# Mutating an antibody Fv against acylphosphatase

Target, acylphosphatase: MGIPDIRMLISVEFEVFGHVQGCYFTKYTRDLCTKAGIKGWVKNSKQGTIIGKIQGPKEEVNRMIDWLSKEGSPGCQIEKCILQNTTTLNRLDYKDFAIRF

Starting Fv, with heavy and light chains each numbered sequentially: VH: QVQLVQSGAEVKKPGASVKVSCKASGYTFSRFPINWMRQAPGQGLEWMGWIHPGLRLTTYADKFQGRVTFTLDTSISTAYMELSRLRSDDTAVYYCARQGKEGGPEPIFVGIWGQGTLVTVSS VL: DVVMTQSPLSLPVTLGQPASISCRSSQSLLDDDGDNYLHWYLQKPGQSPQLLIYLASNRASGVPDRFSGSGSGTDFTLKISRVEAEDVGVYYCMQQDLLTGTFGQGTKLEIK

Modelled complex:
């Protein structure tokens, strides 16, 4: 399949550990992903972490991973970010980016 | 201390372009969006858009789409706003502003403002 | 775009008396996270605007407790319990999240 200018789509699951709840982390993630054209979801876990799944062009997803791992929303303190189930996609599994509860 | 210091006043003719600088200090430049606003003499504030330096994301308000460009020089922690095809009604004070308040984490809002740059467009 | 409408546009007040400014949006500003993305700014004469209230009801650091914000959805109010001379200026409500931003027209507060 020849697809000129088609960017590779990837899917990544993530979990962010630290002081990361109560600082608008899920709101920032949703809004930034929406602007970047990244689809998926994010939520506050019961274990006090931020978990989610992001899908989109590789370059945009990688920039978002860097933000999730190193910066986060203002006021958070990230201890670590674990990435799982990184795969390539032929199509996105989500129509938008949403906060789950 | 967080500061945003803007370039000096400019006088331009219609049809020209202007580029206003906004030098940031006292925080990690890449972590916070810079917003741009303007205020015509005797008028209210008008939001022009924002740029997120670390994510390389920009948003332009519909009114300015196609005429405004936000750029960065991260080596000197400086944001730029360039407005092209100037008209007399582009005469205004232009502001840059950062999200959050001085010195602390903040939710989504514009809390720290530059001093403003007067751009006068006249024949 | 969201349209933000303030009233009144001019507000003469006697020192020590309360003041109230209304702001209405054309769309709900209440987000799924339960926050209203509406902020209030004061621009004193000759100065850049400064933040007073964020997310409808939270006072910014250093803002006196005589300032309070309330409202949800489309209707919001800024109140000053007792106006002081330093409160003179133009008050703006602003809808803003990371994606969009819109100011109201402004309300000029003056001392009678």
């Amino acid at each position: 399949m020849g697809i000129p200018d088609i960017r590779m789509l990837i899917s990544v699951e993530f979990e962010v550990f630290g002081h990361v709840q109560g600082c608008y982390f899920t709101k920032y993630t949703r809004d930034l992903c929406t602007k970047a054209g990244i689809k998926g979801w994010v939520k506050n876990s019961k274990q006090g972490t931020i978990i989610g799944k992001i899908q989109g062009p590789k370059e945009e997803v990688n920039r978002m991973i860097d933000w999730l791992s190193k910066e986060g929303s203002p006021g958070c303190q990230i201890e670590k970010c674990i990435l799982q189930n990184t795969t390539t996609l032929n199509r996105l599994d989500y129509k938008d980016f949403a906060i789950r509860f | 201390q967080v500061q945003l210091v803007q370039s000096g006043a400019e006088v331009k003719k219609p049809g020209a372009s202007v580029k206003v600088s906004c030098k940031a200090s006292g925080y990690t430049f890449s972590r916070f969006p810079i917003n741009w606003m303007r205020q015509a003499p005797g008028q209210g504030l008008e939001w022009m858009g924002w740029i997120h330096p670390g994510l390389r994301l920009t948003t332009y308000a519909d009114k300015f789409q196609g005429r405004v460009t936000f750029t960065l020089d991260t080596s000197i922690s400086t944001a730029y706003m360039e407005l092209s095809r100037l008209r007399s009604d582009d005469t205004a004070v232009y502001y840059c502003a950062r999200q959050g308040k001085e010195g602390g984490p903040e939710p989504i809002f514009v809390g720290i403002w530059g001093q403003g740059t007067l751009v006068t467009v006249s024949s | 775009d969201v349209v933000m409408t303030q009233s009144p546009l001019s507000l003469p007040v006697t020192l020590g008396q309360p003041a109230s400014i209304s702001c209405r949006s054309s769309q709900s500003l209440l987000d799924d996270d339960g926050d209203n993305y509406l902020h209030w700014y004061l621009q004193k004469p000759g100065q850049s605007p400064q933040l007073l209230i964020y997310l409808a009801s939270n006072r910014a650091s250093g803002v006196p407790d005589r300032f309070s914000g309330s409202g949800s959805g489309t209707d919001f109010t800024l109140k000053i319990s007792r106006v002081e001379a330093e409160d003179v200026g133009v008050y703006y409500c602003m809808q803003q999240d990371l994606l969009t931003g819109t100011f109201g027209q402004g309300t000029k507060l003056e001392i009678k």

Every structure and binding outcome described here was predicted by computation, and none was measured.

## 1. Heavy Q99R

Heavy Q99, in CDR-H3, only grazed target Y28. With arginine there, the design ranked higher than the start and became the reference, the design to build on and compare against. R99 lay at the edge of target E71 and P74, and light D35 gained contact with target Y24, while heavy R31, F32 and W50 each lost an interaction. A positive charge near E71 may have helped, but the contacts did not clearly explain the gain.

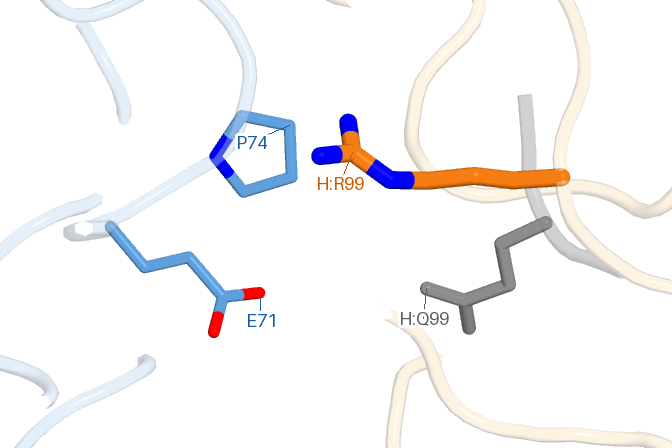
Heavy Q99R near target E71 and P74, with the old binder overlaid on the new pose (old side chain gray, new one orange, target residues blue). Only one of the repeated predictions is pictured each time, with dashes for its possible hydrogen bonds; the text follows the consensus of the predictions, so the two can differ.

## 2. Heavy L57W

In CDR-H2, heavy L57 rested against the target's helical residues K35 and A36. Tryptophan was predicted to be severely damaging and was dropped. The Fv could no longer be placed reliably, perhaps because the indole was too large for the space beside the helix.

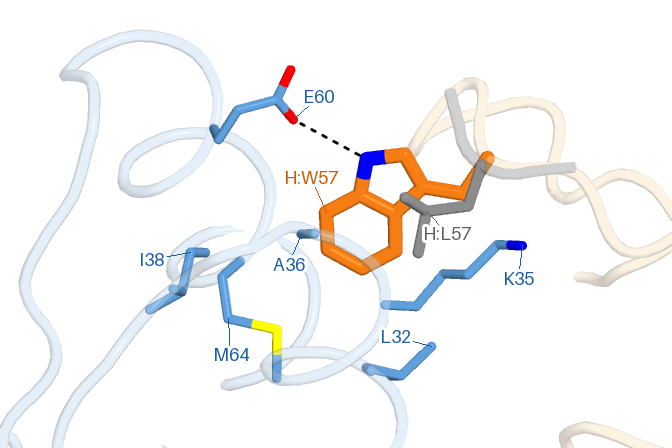
Heavy L57W among target L32, K35, A36 and M64.

## 3. Heavy L55E/R56W

Also in CDR-H2, heavy L55 nestled among target L32, R63, M64 and W67, while heavy R56 lay against target R63 despite their like charges. The double mutant ranked far lower, leaving the reference unchanged. No dependable complex emerged. Either a charge in that largely hydrophobic patch or the added bulk next door could have been responsible.

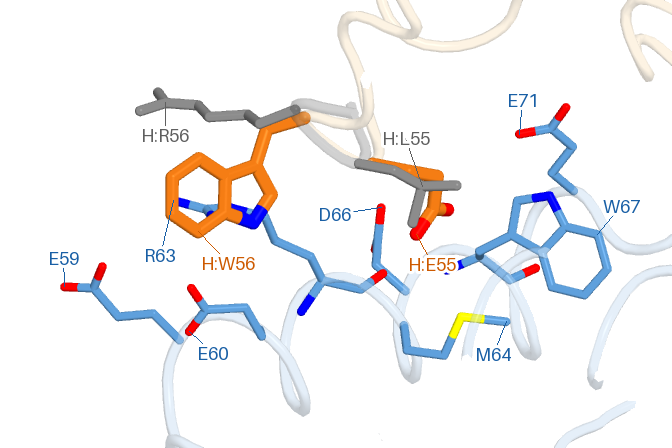
Heavy L55E/R56W overlaid on the reference pose, near target R63, M64 and W67.

## 4. Heavy G54Y/light L98N

Heavy G54 in CDR-H2 just reached target R63, and light L98 in CDR-L3 leaned on target Y28 and L32. This pair underperformed badly in silico and was set aside. Its binding geometry was uncertain. Replacing glycine may have strained or crowded the loop, and asparagine may have given up useful hydrophobic contact, but neither mutation was tested alone.

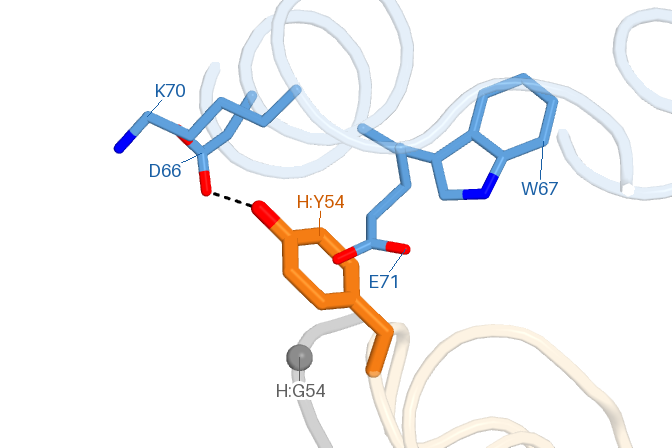
Heavy G54Y beside target D66, W67, K70 and E71.

## 5. Heavy L55E

This time the heavy-chain leucine contacting target L32, R63, M64 and W67 was mutated by itself. Predicted affinity was far lower, and the reference stood. Again the complex was unresolved, so L55E could cause a loss like that in design 3 without R56W. Nearby target R63 probably could not repay the cost of stripping water from a carboxylate.

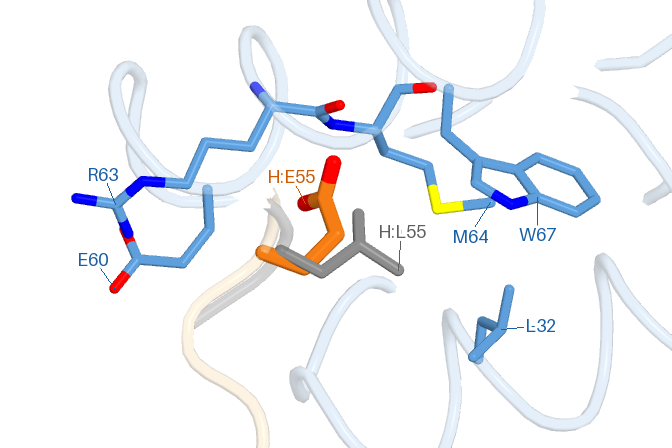
Heavy L55E overlaid on the reference pose, among target L32, R63, M64 and W67.

## 6. Heavy R56E/R99K

Heavy R56 sat against target R63, and heavy R99 skirted target E71 and P74. The design was far inferior by the score, so both arginines stayed. There was no trustworthy arrangement to inspect. Glutamate beside R63 looked complementary and lysine preserved a charge, so simple charge matching did not account for the result.

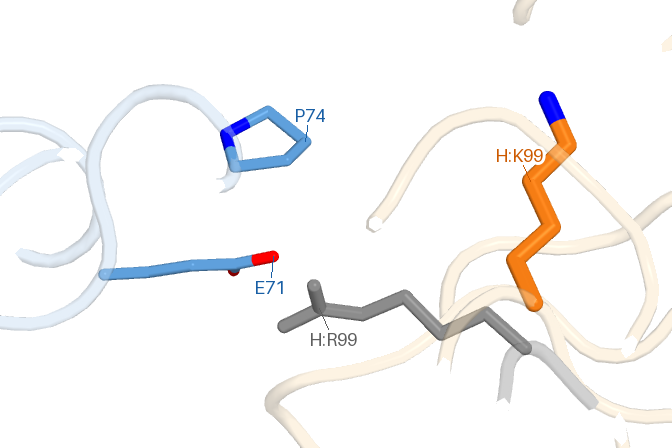
Heavy R99K overlaid on the reference pose, near target E71 and P74.

## 7. Heavy L55E/P107V

Heavy L55 occupied the patch around target M64 and W67, while heavy P107 in CDR-H3 touched target P74. The combination ranked far below the reference and was discarded. It settled into no convincing orientation. Because L55E alone had done the same, little could be learned about valine except that it offered no rescue.

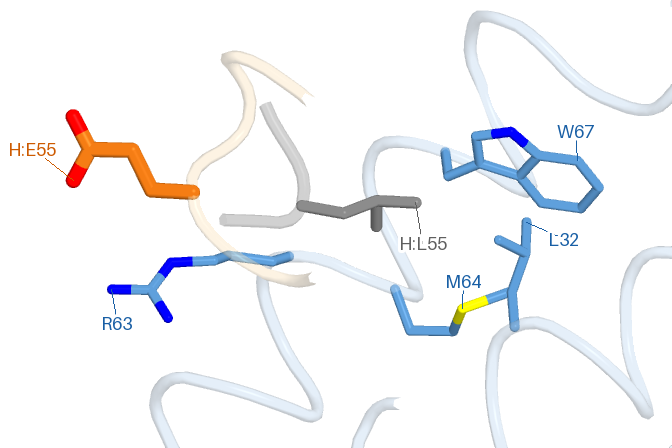
Heavy L55E from this design overlaid on the reference pose, with target L32, R63, M64 and W67.

## 8. Heavy R31F

Heavy R31, in CDR-H1, made only glancing contact with target K70 and E71. Phenylalanine was predicted to be advantageous and entered the reference. Its ring lay against both residues. Charged side chains have nonpolar stems that an aromatic ring can cover, and removing a positive charge near K70 may also have helped.

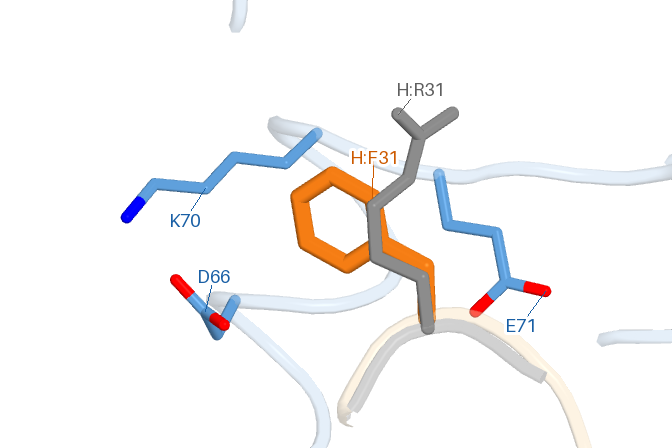
Heavy R31F beside target D66, K70 and E71.

## 9. Light Y37F

Light Y37 in CDR-L1 rested on target K27. Removing its hydroxyl was predicted to be tolerated, with the ranking about level, and the reference kept tyrosine. F37 touched target Y24 as well as K27, and light L55 also met Y24. The hydroxyl seemed dispensable here, and the extra contacts brought no evident benefit.

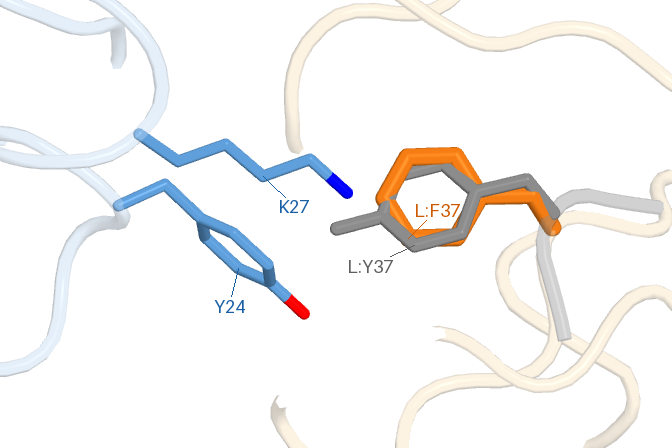
Light Y37F with target Y24 and K27.

## 10. Heavy F32H/P33F

In CDR-H1, heavy F32 brushed target E71, and heavy P33 had no consistent partner. The design outperformed the reference in silico and replaced it. H32 remained marginal, but F33 reached target L32. Heavy W50 also regained target K35, and light Y37 formed a hydrogen bond to target K27. Covering more hydrophobic surface was a plausible reason, although the two mutations were not separated.

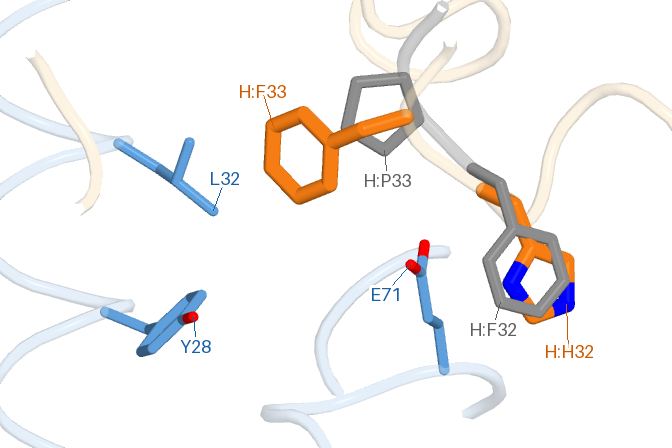
Heavy F32H/P33F near target Y28, L32 and E71.

## 11. Heavy P105R/P107I/I108M

Within heavy CDR-H3, P105 lay against target Y24, P107 by now had no persistent contact, and I108 grazed target Y28. Predicted affinity was higher, and all three mutations were carried forward. R105 hydrogen-bonded to the backbone of target G75, I107 lightly touched target P74, and M108 fitted against target Y24, Y28 and P74. Heavy R99 also gained a salt bridge to target E71. Losing two prolines may have let the loop reshape, with flexible methionine following the target's rings.

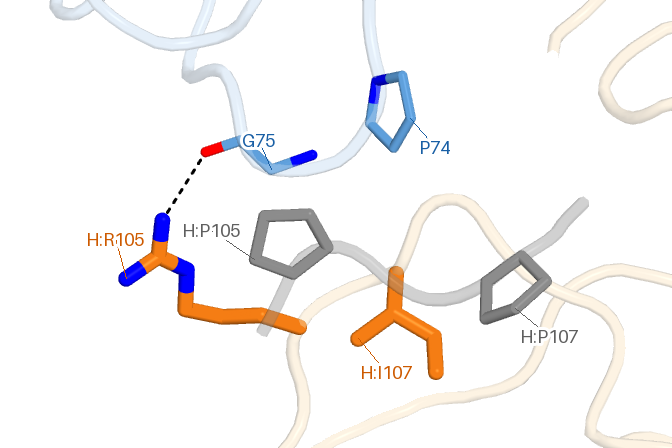
Heavy P105R/P107I near target P74 and G75, with the old binder overlaid on the new pose.

## 12. Heavy F109A/light Y37L

Heavy F109 in CDR-H3 had no lasting contact with the target, and light Y37 now only skimmed target Y24 and K27. Superior by the score, this design became the reference. Light L37 settled against Y24, while heavy A109 stayed out of contact. Heavy R99 traded its salt bridge for packing and a hydrogen bond with target Y28, and heavy H52 closed against target E71. Heavy F31 lost E71, and light L98 lost target D31. The smaller side chains may have let the loops reseat, though neither could be credited alone.

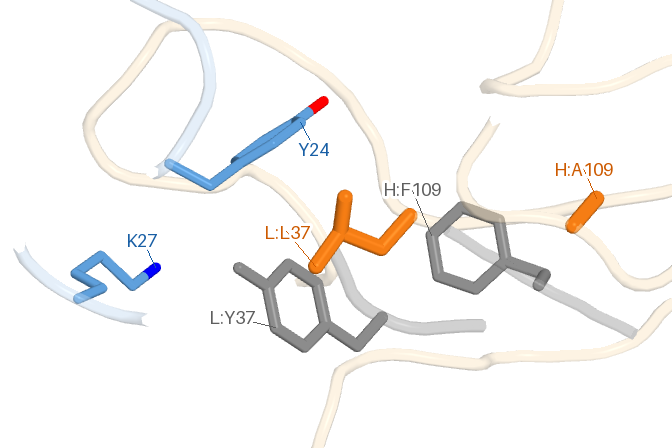
Heavy F109A/light Y37L with target Y24 and K27.

## 13. Heavy F31W/heavy T58S/light L55F

Heavy F31 lay on target K70, the backbone of heavy T58 hydrogen-bonded to target K35, and light L55 in CDR-L2 scarcely reached target Y24. The design ranked lower and was not kept. W31 and S58 preserved their predecessors' contacts, light F55 pressed against Y24, and heavy F33 gained target Y28. However, light D31 lost its salt bridge to target K27, light D33 its hydrogen bond to the Y24 backbone, and light L37 its contact with Y24. The new light-chain ring may have displaced CDR-L1, but the other mutations could also have contributed.

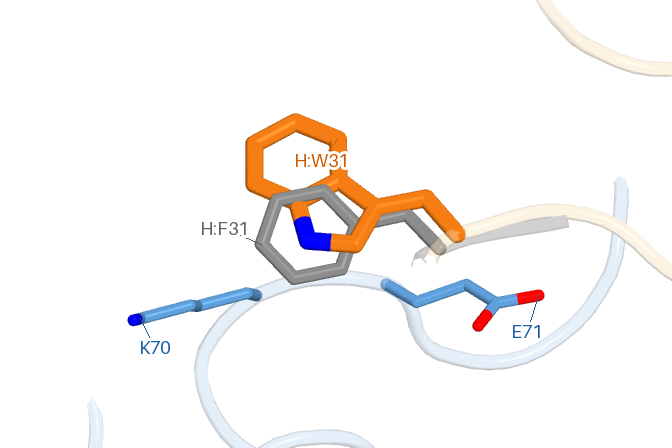
Heavy F31W beside target K70 and E71.

## 14. Heavy H32F/F33P/R99Q

These mutations restored three starting residues. Heavy H32 had been grazing target E71, heavy F33 covering target L32, and heavy R99 engaging target Y28 and P74. The reversion was predicted to be strongly damaging, and the reference held. F32 reached P74, but P33 and Q99 had no stable partners, and heavy W50 and H52 let go of target K35 and E71. New contacts elsewhere, including a salt bridge from light D32 to target R30, did not compensate. The mutations from designs 1 and 10 apparently still mattered as a group.

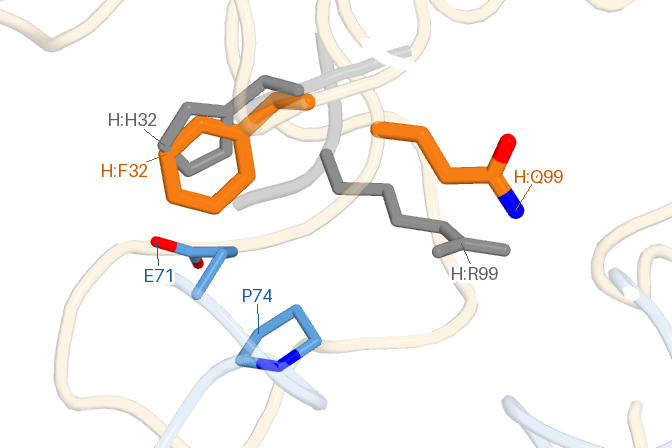
Heavy H32F/R99Q near target E71 and P74, with the old binder overlaid on the new pose.

## 15. Heavy F31Y

The ring of heavy F31 rested against target K70. With tyrosine, predicted affinity was essentially unchanged, so phenylalanine was retained. Y31 made the same contact, suggesting that the ring did the work and the hydroxyl added little.

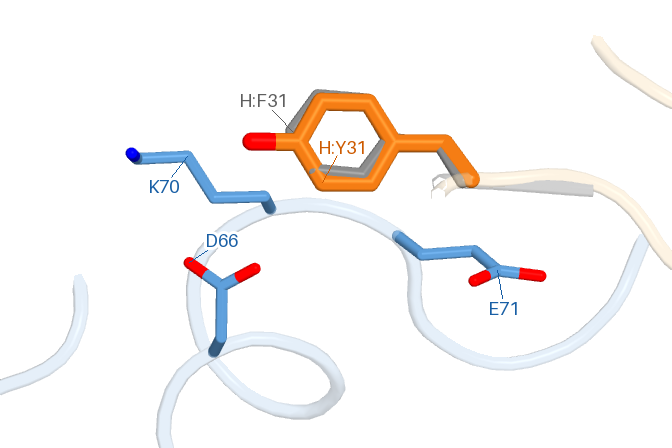
Heavy F31Y near target D66, K70 and E71.

## 16. Heavy L55V

Heavy L55 still spanned target L32, R63, M64 and W67. Valine underperformed in silico by a wide margin and was not adopted. Of those partners it kept only W67, although heavy F33 gained target Y28 and light L98 regained target D31. Hydrophobicity alone seemed insufficient, since the shorter, β-branched side chain lacked leucine's reach.

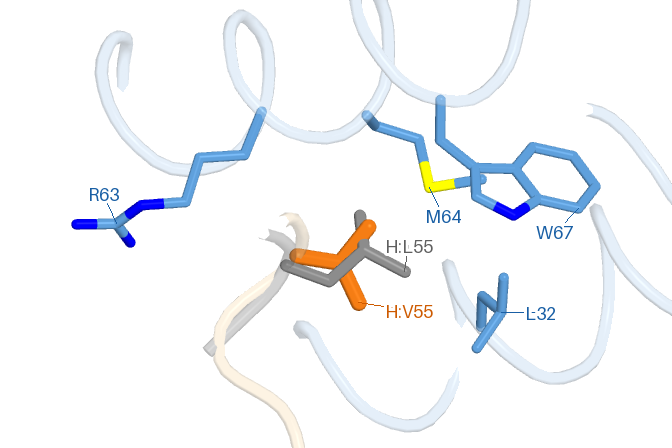
Heavy L55V among target L32, R63, M64 and W67.

## 17. Heavy L55N

The same leucine, seated between target L32, R63, M64 and W67, was exchanged for an amide of similar shape. The design was far inferior by the score, and leucine stayed. No reliable complex was obtained. Taken with glutamate and valine, this suggested that the site needed both length and nonpolar character.

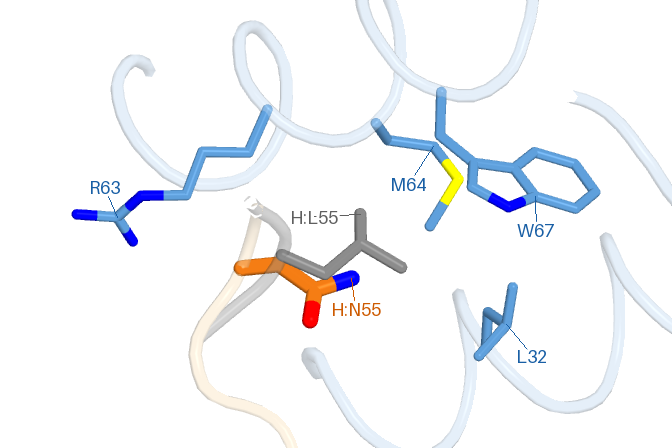
Heavy L55N overlaid on the reference pose, with target L32, R63, M64 and W67.

## The final design

Design 12 was the best overall, ranking far higher than the start with a confidently predicted interface. It carried heavy R31F/F32H/P33F/Q99R/P105R/P107I/I108M/F109A and light Y37L.

Final sequence: VH: QVQLVQSGAEVKKPGASVKVSCKASGYTFSFHFINWMRQAPGQGLEWMGWIHPGLRLTTYADKFQGRVTFTLDTSISTAYMELSRLRSDDTAVYYCARRGKEGGREIMAVGIWGQGTLVTVSS VL: DVVMTQSPLSLPVTLGQPASISCRSSQSLLDDDGDNLLHWYLQKPGQSPQLLIYLASNRASGVPDRFSGSGSGTDFTLKISRVEAEDVGVYYCMQQDLLTGTFGQGTKLEIK

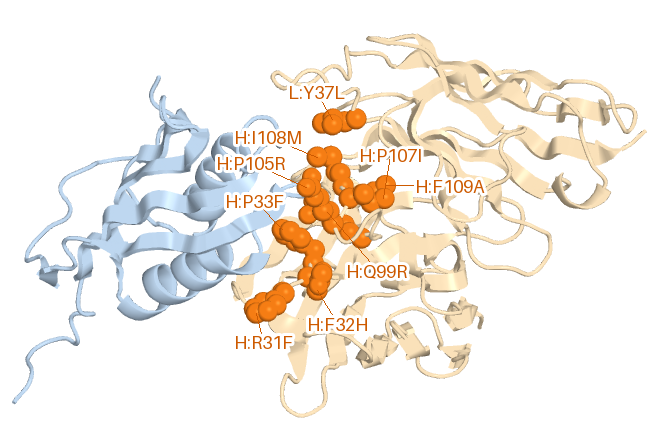
The final complex, with the target pale blue, the binder pale orange and side chains that differ from the start as orange spheres.

## What the target wanted

The predictions most clearly favored leucine at heavy 55, against target L32, R63, M64 and W67. Beside it, heavy L57 and F33 covered L32, while heavy W50, T58 and T59 held target K35. Single mutations also favored arginine over glutamine at heavy 99, finally against target Y28 and P74, and phenylalanine or tyrosine at heavy 31, on target K70.

Other preferences emerged only in combination: the aromatic ring at heavy 33, heavy R105 by target G75 and Q77, flexible heavy M108 across target Y24, Y28 and P74, and smaller residues at light 37 and heavy 109. In the final model, light D31, D33 and D35 supplied polar partners around target Y24 and K27, and light L98 covered target Y28 and L32.

The predictions argued against a charged, polar or shorter side chain at heavy 55, and against tryptophan at heavy 57. More tentatively, they disfavored crowding CDR-L1 away from target Y24 and choosing mutations on charge matching alone.